Student: The binder covers a strand, a neighbouring helix and the adjoining loops on UPF0735 ACT domain-containing protein E7405_04320, from Oscillospiraceae.

The target is: MKINKCICGVNNKMPGRDKLYVVSKEALSSVLLKTLHAKELLETKKVSSITEAIEKAQLSRGAFYKYKDLIMPFYDMQSEKKITFLMVLEDVKGVLSKILNIMAKYNVNVITINQNVPINKVANVTITVDTFDTKIKTKDLVTKIEGIDGVKKIDIISSGT

The starting minibinder, 63 residues long, is: MKIIIYIDPDGDIKVFVSEDSDGQPQINLLLSRKFRRALQKDPEKYNKKIQDILEKYQEILRN

Folding the sequences together gives this model.
Amino acid sequence: MKINKCICGVNNKMPGRDKLYVVSKEALSSVLLKTLHAKELLETKKVSSITEAIEKAQLSRGAFYKYKDLIMPFYDMQSEKKITFLMVLEDVKGVLSKILNIMAKYNVNVITINQNVPINKVANVTITVDTFDTKIKTKDLVTKIEGIDGVKKIDIISSGT
Amino acid sequence: MKIIIYIDPDGDIKVFVSEDSDGQPQINLLLSRKFRRALQKDPEKYNKKIQDILEKYQEILRN
Repeated sequence: MKINKCICGVNNKMPGRDKLYVVSKEALSSVLLKTLHAKELLETKKVSSITEAIEKAQLSRGAFYKYKDLIMPFYDMQSEKKITFLMVLEDVKGVLSKILNIMAKYNVNVITINQNVPINKVANVTITVDTFDTKIKTKDLVTKIEGIDGVKKIDIISSGT
Repeated sequence: MKIIIYIDPDGDIKVFVSEDSDGQPQINLLLSRKFRRALQKDPEKYNKKIQDILEKYQEILRN
């Protein structure tokens, strides 16, 4: 990130050089939508093989291999399902553990955890999550987290809106 | 410009130490996609791994 105050001494990712474009789902051809569907089935392990994936997606094997590396969901940046929780936690070890258990229970995908060094067991904790396929509304999740003894403060920031 | 120390604990969780605006150390955990899925399926086991890592680096940073 190269933000005002973040230095990445070993950020060595070199993405592809081709330009990538972001388009709405409605702009995609049927074959591209089927390709995304087959990839999703494989990624979520709802199928055990490429053959099973393309059959369920009604996609030829040739089309799958033609497009599989050319199209992908813009999940990380465009899902509008990323939420950042800004929290002050007492007894941070125990309370954070409870928060993570709740998030797992409701299929909330934790991407990053940021924590300062605790002072008297109190810490500022920031958690960024992906809620793409969660089993709980954000409002209800915040309510459950606030109900945990030791959560002194919680704020949220929704990205992608 | 703040100094970030990159610490890679076996590929499941990447650990970065940074400084906040007051110069105090912060521990940043970036969870791999494989680890995130494991955490969802067995949160008790993998939550413990997160806590162990946080405690390790908290102790290092206190000294």

How do they fit together?

Tutor: The binder's third strand pairs with the target strand from I111 to Q115. Its first helix lies by target N107 to I111, and its second runs past the target helix towards V117 and P118. All structures and outcomes here are computed predictions, not measurements. Mutations are always in the binder, and each mutant is compared with the working design, the best so far.

Student: If R36L were adopted, would it be worth keeping?

Tutor: No, predicted binding declines sharply. R36, in the first helix, rests against target N109, V110 and I111, and with leucine the binder cannot be placed reliably. A short, branched, nonpolar side chain may be a poor substitute for arginine's reach and polar tip.

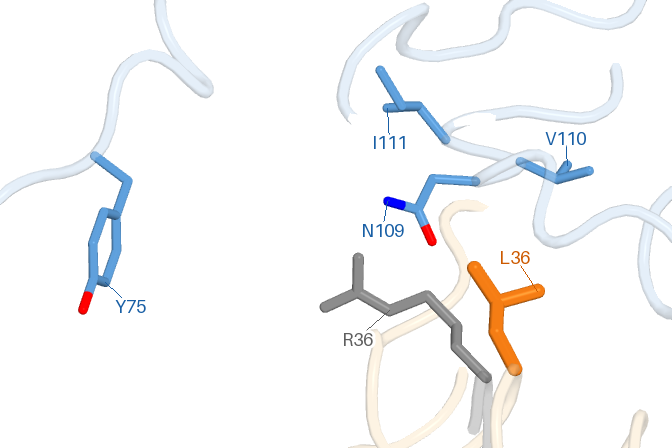
R36L near target N109, V110 and I111, with the old side chain gray, the new one orange and target residues blue. In every panel, a dashed line is a polar contact in that particular model; a bond that most other predictions lack is treated as absent in the text.

Student: Would you keep I27K+R62K or drop it?

Tutor: Drop it; modelled binding suffers badly. Binder I27 pairs its backbone with target Q115, while R62 touches target V117 and hydrogen-bonds to the P118 backbone. The mutant has no dependable placement, so neither lysine can be singled out.

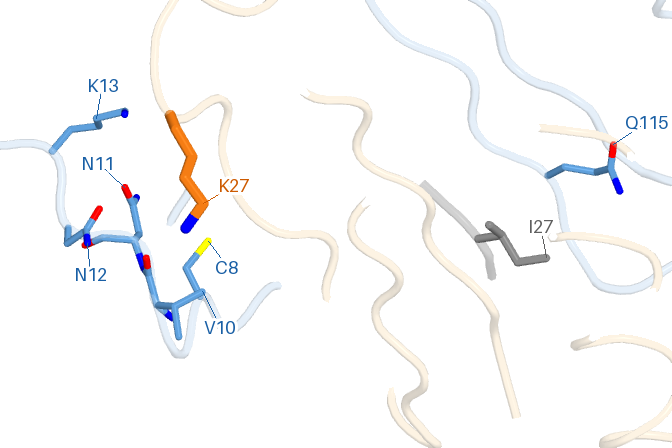
I27K, laid onto the earlier design's pose, with target Q115, C8 and V10 to K13.

Student: What does Y6F+R36Y do to affinity?

Tutor: It reduces predicted affinity. Position 6 has no lasting target contact either way. Y36 hydrogen-bonds to the backbones of target M103 and V108 but leaves I111. Binder Q40 also loses its bond to the target N107 backbone, and binder P43 leaves A104, so the new bonds may not repay the rearrangement.

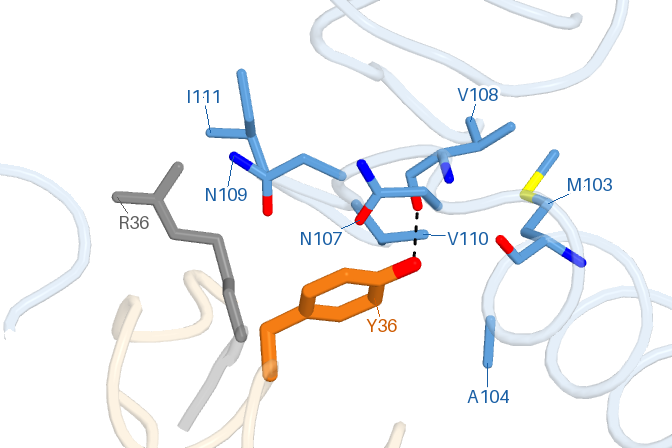
R36Y with target M103, A104 and N107 to I111.

Student: Would Q40L be worth adopting?

Tutor: Yes, computed binding improves, and it enters the working design. Q40, in the first helix, hydrogen-bonds to target N107; leucine instead nestles against A104 and N107. This patch, with alanine's methyl group, seems to favor nonpolar cover over those bonds.

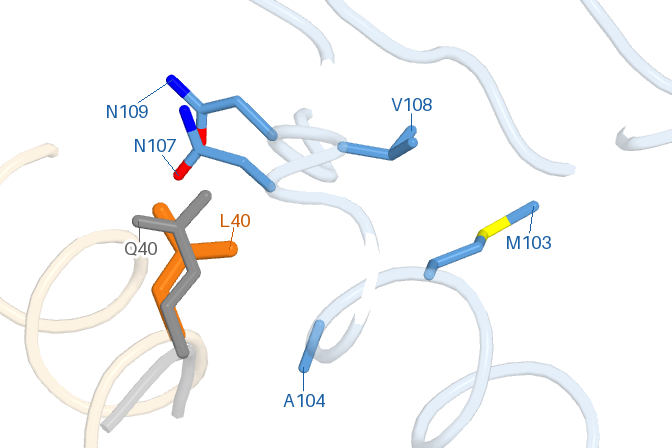
Q40L with target M103, A104 and N107 to N109.

Student: Do you keep or drop N28A+N47S?

Tutor: Either way; predicted binding hardly shifts, so the working design stays. A28 gives up a hydrogen bond to target N114. S47 still touches target L100 but loses the bonds to S97 and N101. Binder L39 gains contact with target V110, while binder L29 stops leaning on I113. The lost interactions may be dispensable, or offset.

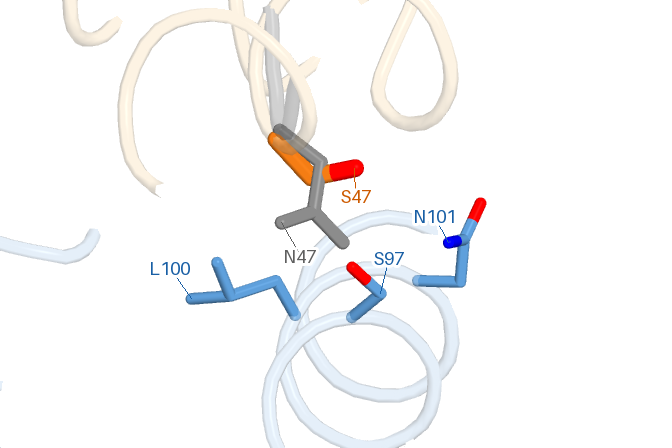
N47S with target S97, L100 and N101, the old binder laid onto the new pose.

Student: How does I27A+E44N affect affinity?

Tutor: It lowers expected affinity. A27 retains the backbone pairing with target Q115, and N44, in the second helix, gains a hydrogen bond to target N101. Binder P25 pairs with target V117, but binder R62 loses its bond to P118. These contacts don't clearly explain the decline.

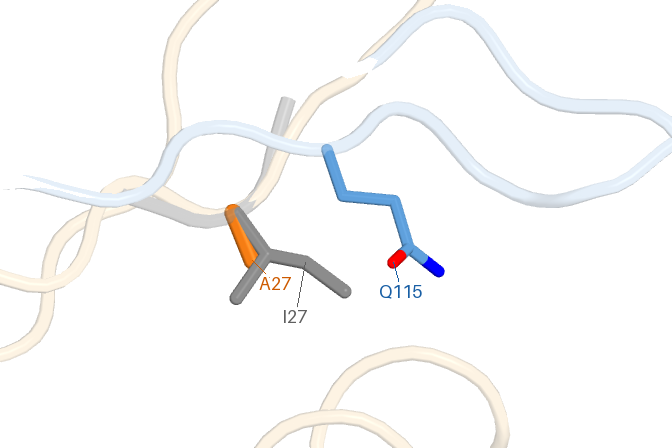
I27A with target Q115.

Student: If I7M+L30R were adopted, would it earn its place?

Tutor: Yes, modelled binding improves, and both carry forward. L30, on the pairing strand, only grazes target I111 and T112, whereas R30 settles against T112. Arginine's long, polar-tipped chain may suit that threonine. Binder P25, Q26 and Q58 also gain hydrogen bonds to target V117, N114 and Q115, respectively. M7 makes no consistent contact, but could contribute through the fold.

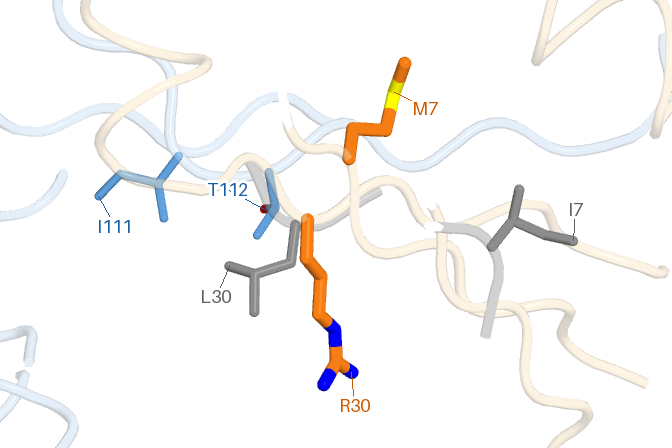
L30R and I7M with target I111 and T112.

Student: Would you keep Q26D+K49I?

Tutor: Drop it; predicted binding falls steeply. Q26 hydrogen-bonds to target N114, while the shorter, charged aspartate only touches N116. Binder N28 and Q58 lose their bonds to target N114 and Q115 too. A disrupted polar network is plausible, although position 49, off the interface, could also matter.

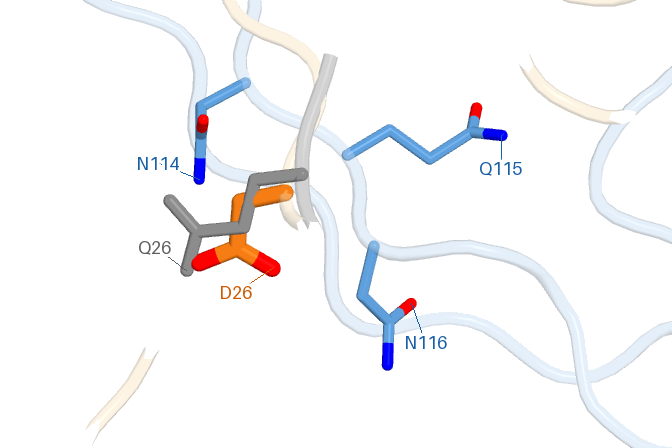
Q26D with target N114, Q115 and N116.

Student: What does Q51L do to affinity?

Tutor: It reduces computed affinity. Q51 only skims the target helix, and leucine sits more closely against L96 and S97 there. However, binder N47 loses its hydrogen bonds to S97, and binder L29 its side-chain contact with target I113. Closer packing at one spot apparently disturbs the fit elsewhere.

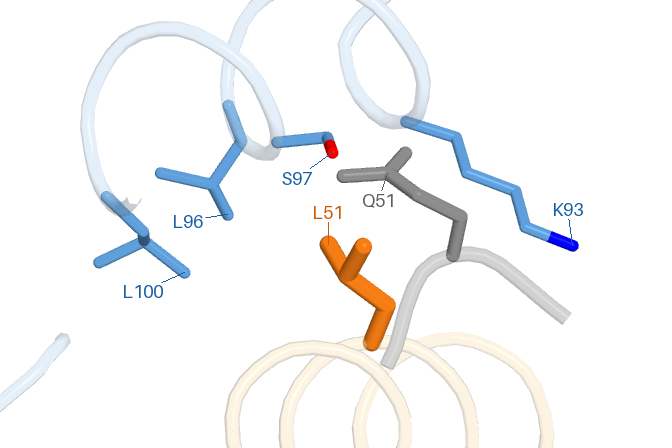
Q51L with target K93, L96, S97 and L100.

Student: Is R37K+L40A worth keeping?

Tutor: No, predicted binding declines. Position 37 has no regular partner before or after. Alanine at 40 loses leucine's hold on target A104 and N107, presumably because it is too short. That is the likelier cause, despite a new hydrogen bond from binder R36 to target N109.

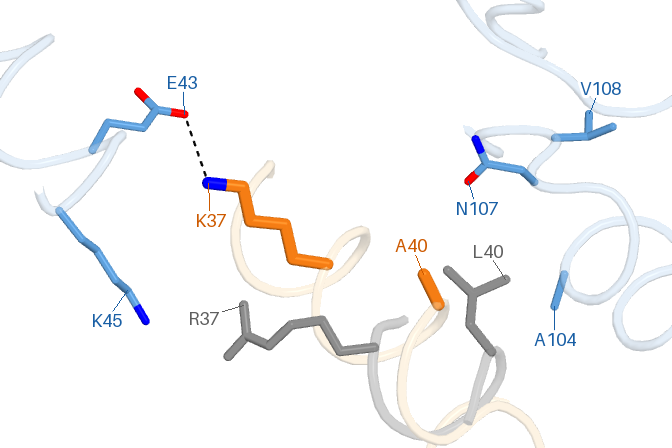
L40A and R37K with target residues including A104, N107 and V108.

Student: Should L31I+Q58I stay or go?

Tutor: It goes; modelled binding suffers greatly. I31 keeps leucine's contacts with target V110 and I111 and adds I113. I58 still meets target P118 but cannot hydrogen-bond to Q115 through its side chain. Binder P25 and Q26 also lose bonds to target V117 and N114, suggesting a shift along the strand that either mutation could cause.

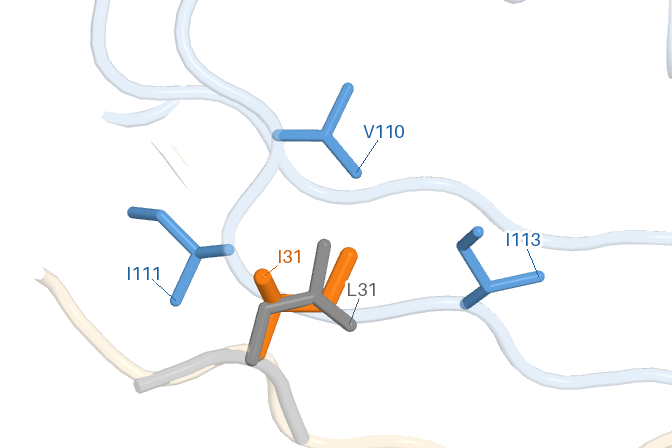
L31I with target V110, I111 and I113.

Student: What happens to affinity with N47Y?

Tutor: Predicted affinity drops a long way. N47 hydrogen-bonds to target S97 and N101 and touches L100; tyrosine merely lies against S97. Binder I50 leaves L100, and binder P25 and N28 lose hydrogen bonds. Since the mutant with S47 tolerates losing the same asparagine bonds, tyrosine's bulk between the helices is the more likely problem.

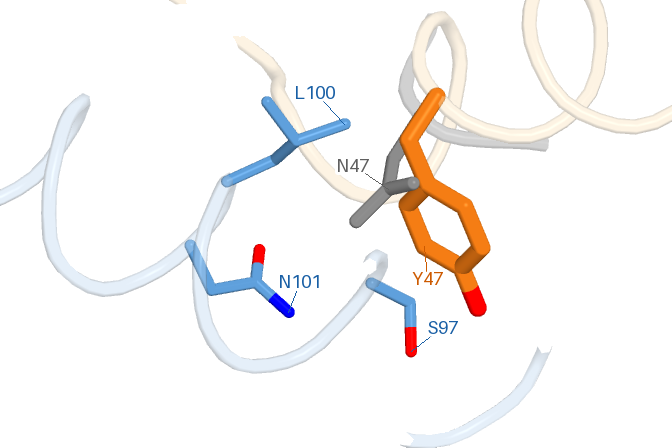
N47Y with target S97, L100 and N101.

Student: Would S32E+R36Y be worth adopting?

Tutor: No, computed binding is far worse, and no trustworthy arrangement emerges. S32 is a loop residue without a steady target partner, whereas R36 covers target N109 to I111. Tyrosine at 36 again accompanies a decline, but the added negative charge at 32 may share the blame.

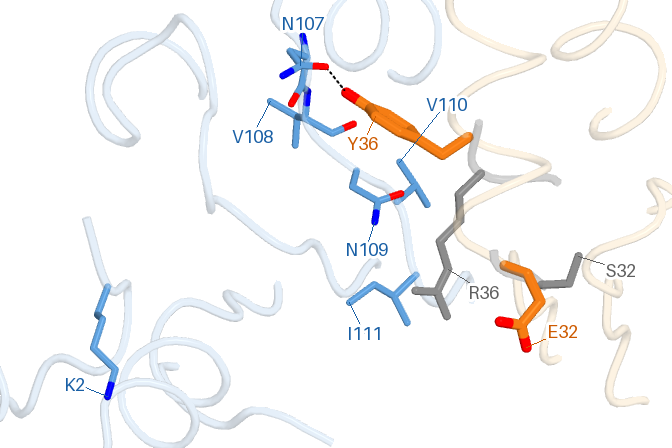
R36Y and S32E with target K2 and N107 to I111.

Student: Would you keep I50Y+E55W or drop it?

Tutor: Drop it; expected binding suffers severely, and the binder's position becomes uncertain. I50 fits against hydrophobic target L100 and I113, and E55 forms a salt bridge with target K93. Tyrosine may crowd the first site, and tryptophan lacks the charge for the second, but their effects cannot be separated.

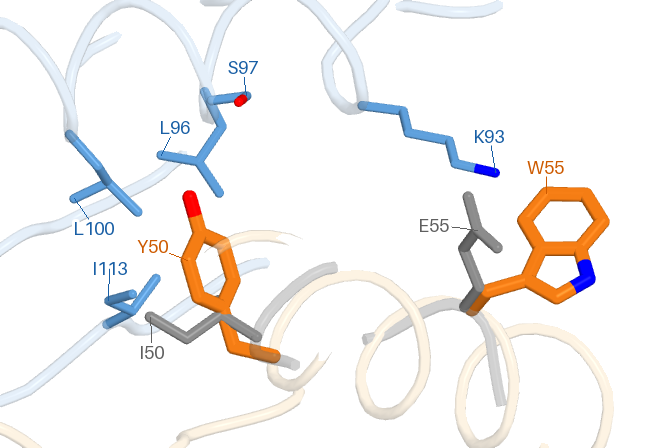
I50Y and E55W with target K93, L96, S97, L100 and I113.

Student: What does S32Q+R36W do to affinity?

Tutor: It greatly reduces predicted affinity. Position 32 remains off the interface. W36 spreads over target M103, A104 and V108 to V110 and bonds to the V108 backbone, but leaves I111. Binder L40 loses target N107, and binder P25 its pairing with V117. The large ring may gain its contacts at the expense of others.

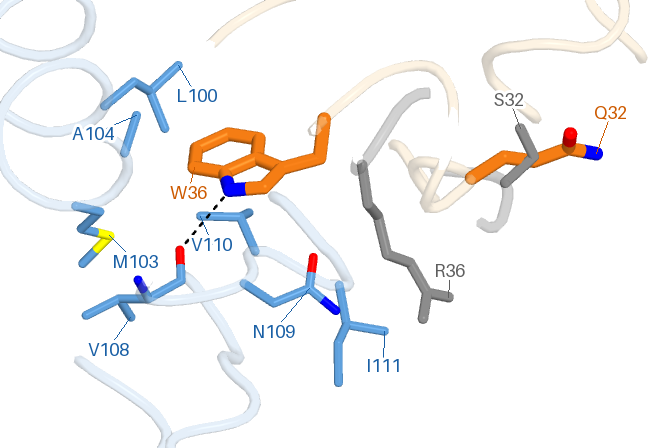
R36W and S32Q with target M103, A104 and V108 to I111.

Student: If I27V+N28S were adopted, would it help?

Tutor: No, modelled binding declines sharply. V27 retains the backbone pairing with target Q115, and S28 still hydrogen-bonds to target N114, so the direct contacts don't explain it. Nearby, binder P25 loses its pairing with target V117 and binder L29 its packing against I113, hinting at a subtly displaced strand.

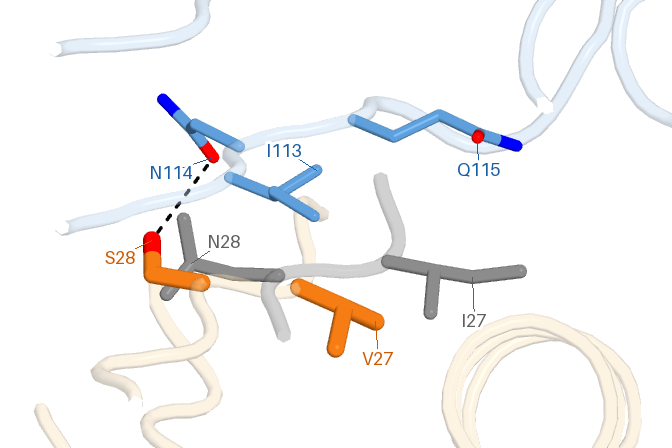
I27V and N28S with target I113, N114 and Q115.

Student: Do you keep or drop R36Q+Q58S?

Tutor: Keep it; predicted binding improves, and both join the working design. Q36 preserves arginine's contacts with target N109, V110 and I111 and adds a hydrogen bond to N109, as a slim, flexible amide can. S58 loses the bond to target Q115 and only brushes P118, while binder R30 leaves target T112. Q36 looks the likelier source of the gain, though no mutant isolates it.

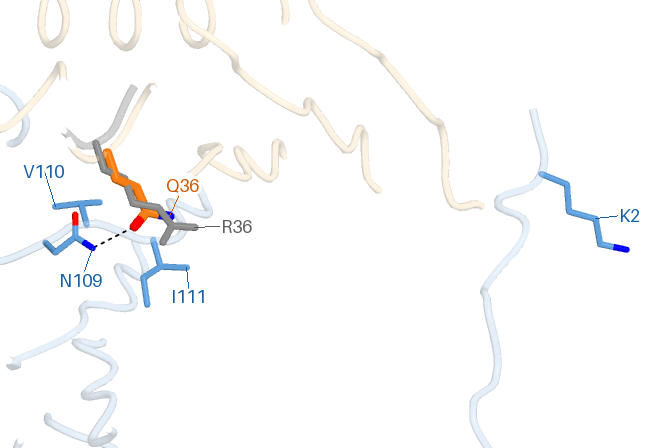
R36Q with target K2, N109, V110 and I111.

Student: How does L39G+L40Y affect affinity?

Tutor: It lowers computed affinity substantially. Glycine removes L39's contact with target V110 and may loosen the first helix. Y40 trades target A104 for hydrogen bonds with N109. Further off, binder Q24 and P25 lose bonds to target N116 and V117, and binder L31 its packing against I111. The new bonds seem a poor exchange for the leucines' fit.

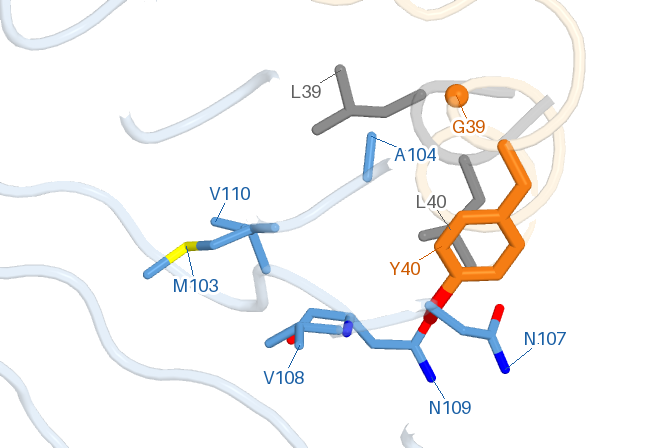
L40Y and L39G with target M103, A104 and N107 to V110.

Student: Would K14I+Q26M be worth keeping?

Tutor: No, predicted binding declines. Position 14 has no stable target contact in either form. M26 lies along target N114, Q115 and N116 but loses glutamine's hydrogen bond to N114, and binder Q24 and P25 lose their bonds too. Methionine has similar reach, so the missing amide may be what matters.

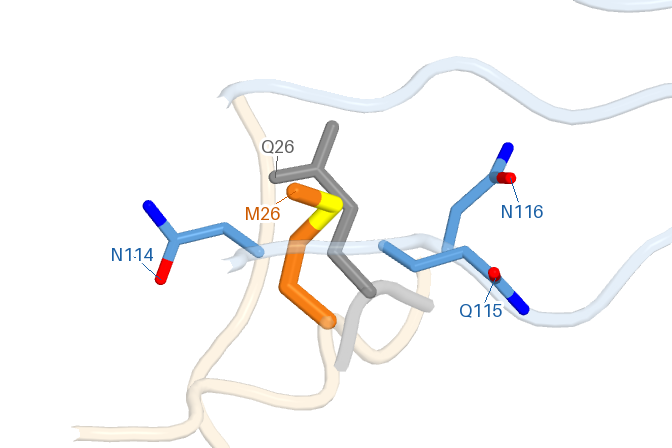
Q26M with target N114, Q115 and N116, the old binder laid onto the new pose.

Student: Which design comes out best overall?

Tutor: The one carrying I7M+L30R+R36Q+Q40L+Q58S. Its predicted binding is far better than the starting design's, and its interface is modelled with confidence.

Its sequence is: MKIIIYMDPDGDIKVFVSEDSDGQPQINLRLSRKFQRALLKDPEKYNKKIQDILEKYSEILRN

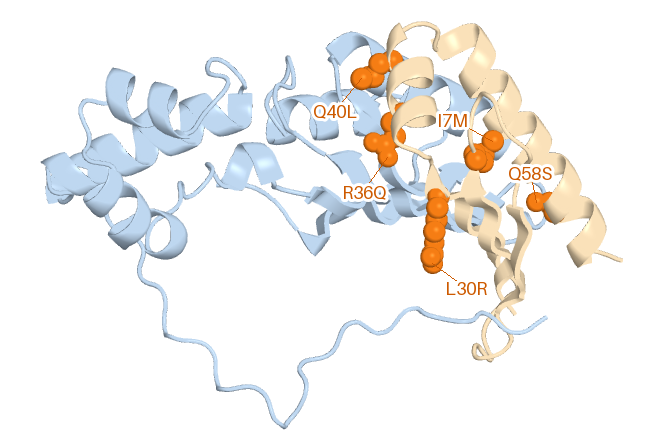
The whole final complex, with the target pale blue, the binder pale orange and side chains that differ from the start as orange spheres.

Student: So what does this target want from a binder?

Tutor: The predictions favor backbone pairing from binder P25, I27, L29 and L31 to target V117, Q115, I113 and I111, with glutamine at 26 bonding to target N114. In the first helix, they favor a slim polar side chain at 36, glutamine beside target N109, and leucines at 39 and 40 against target V110 and A104. In the second, they favor a compact residue at 47, with hydrophobic I50 against target L100 and I113 and acidic E55 opposite target K93.

They argue against aromatic bulk at 36 and 47, and possibly at 40 and 50, against leucine at 36 or 51, and against trimming I27, L39 or L40. Many of these preferences rest on paired mutations and remain tentative. Across this surface, the predictions favor side chains that fit while leaving the strand pairing and neighbouring contacts in place.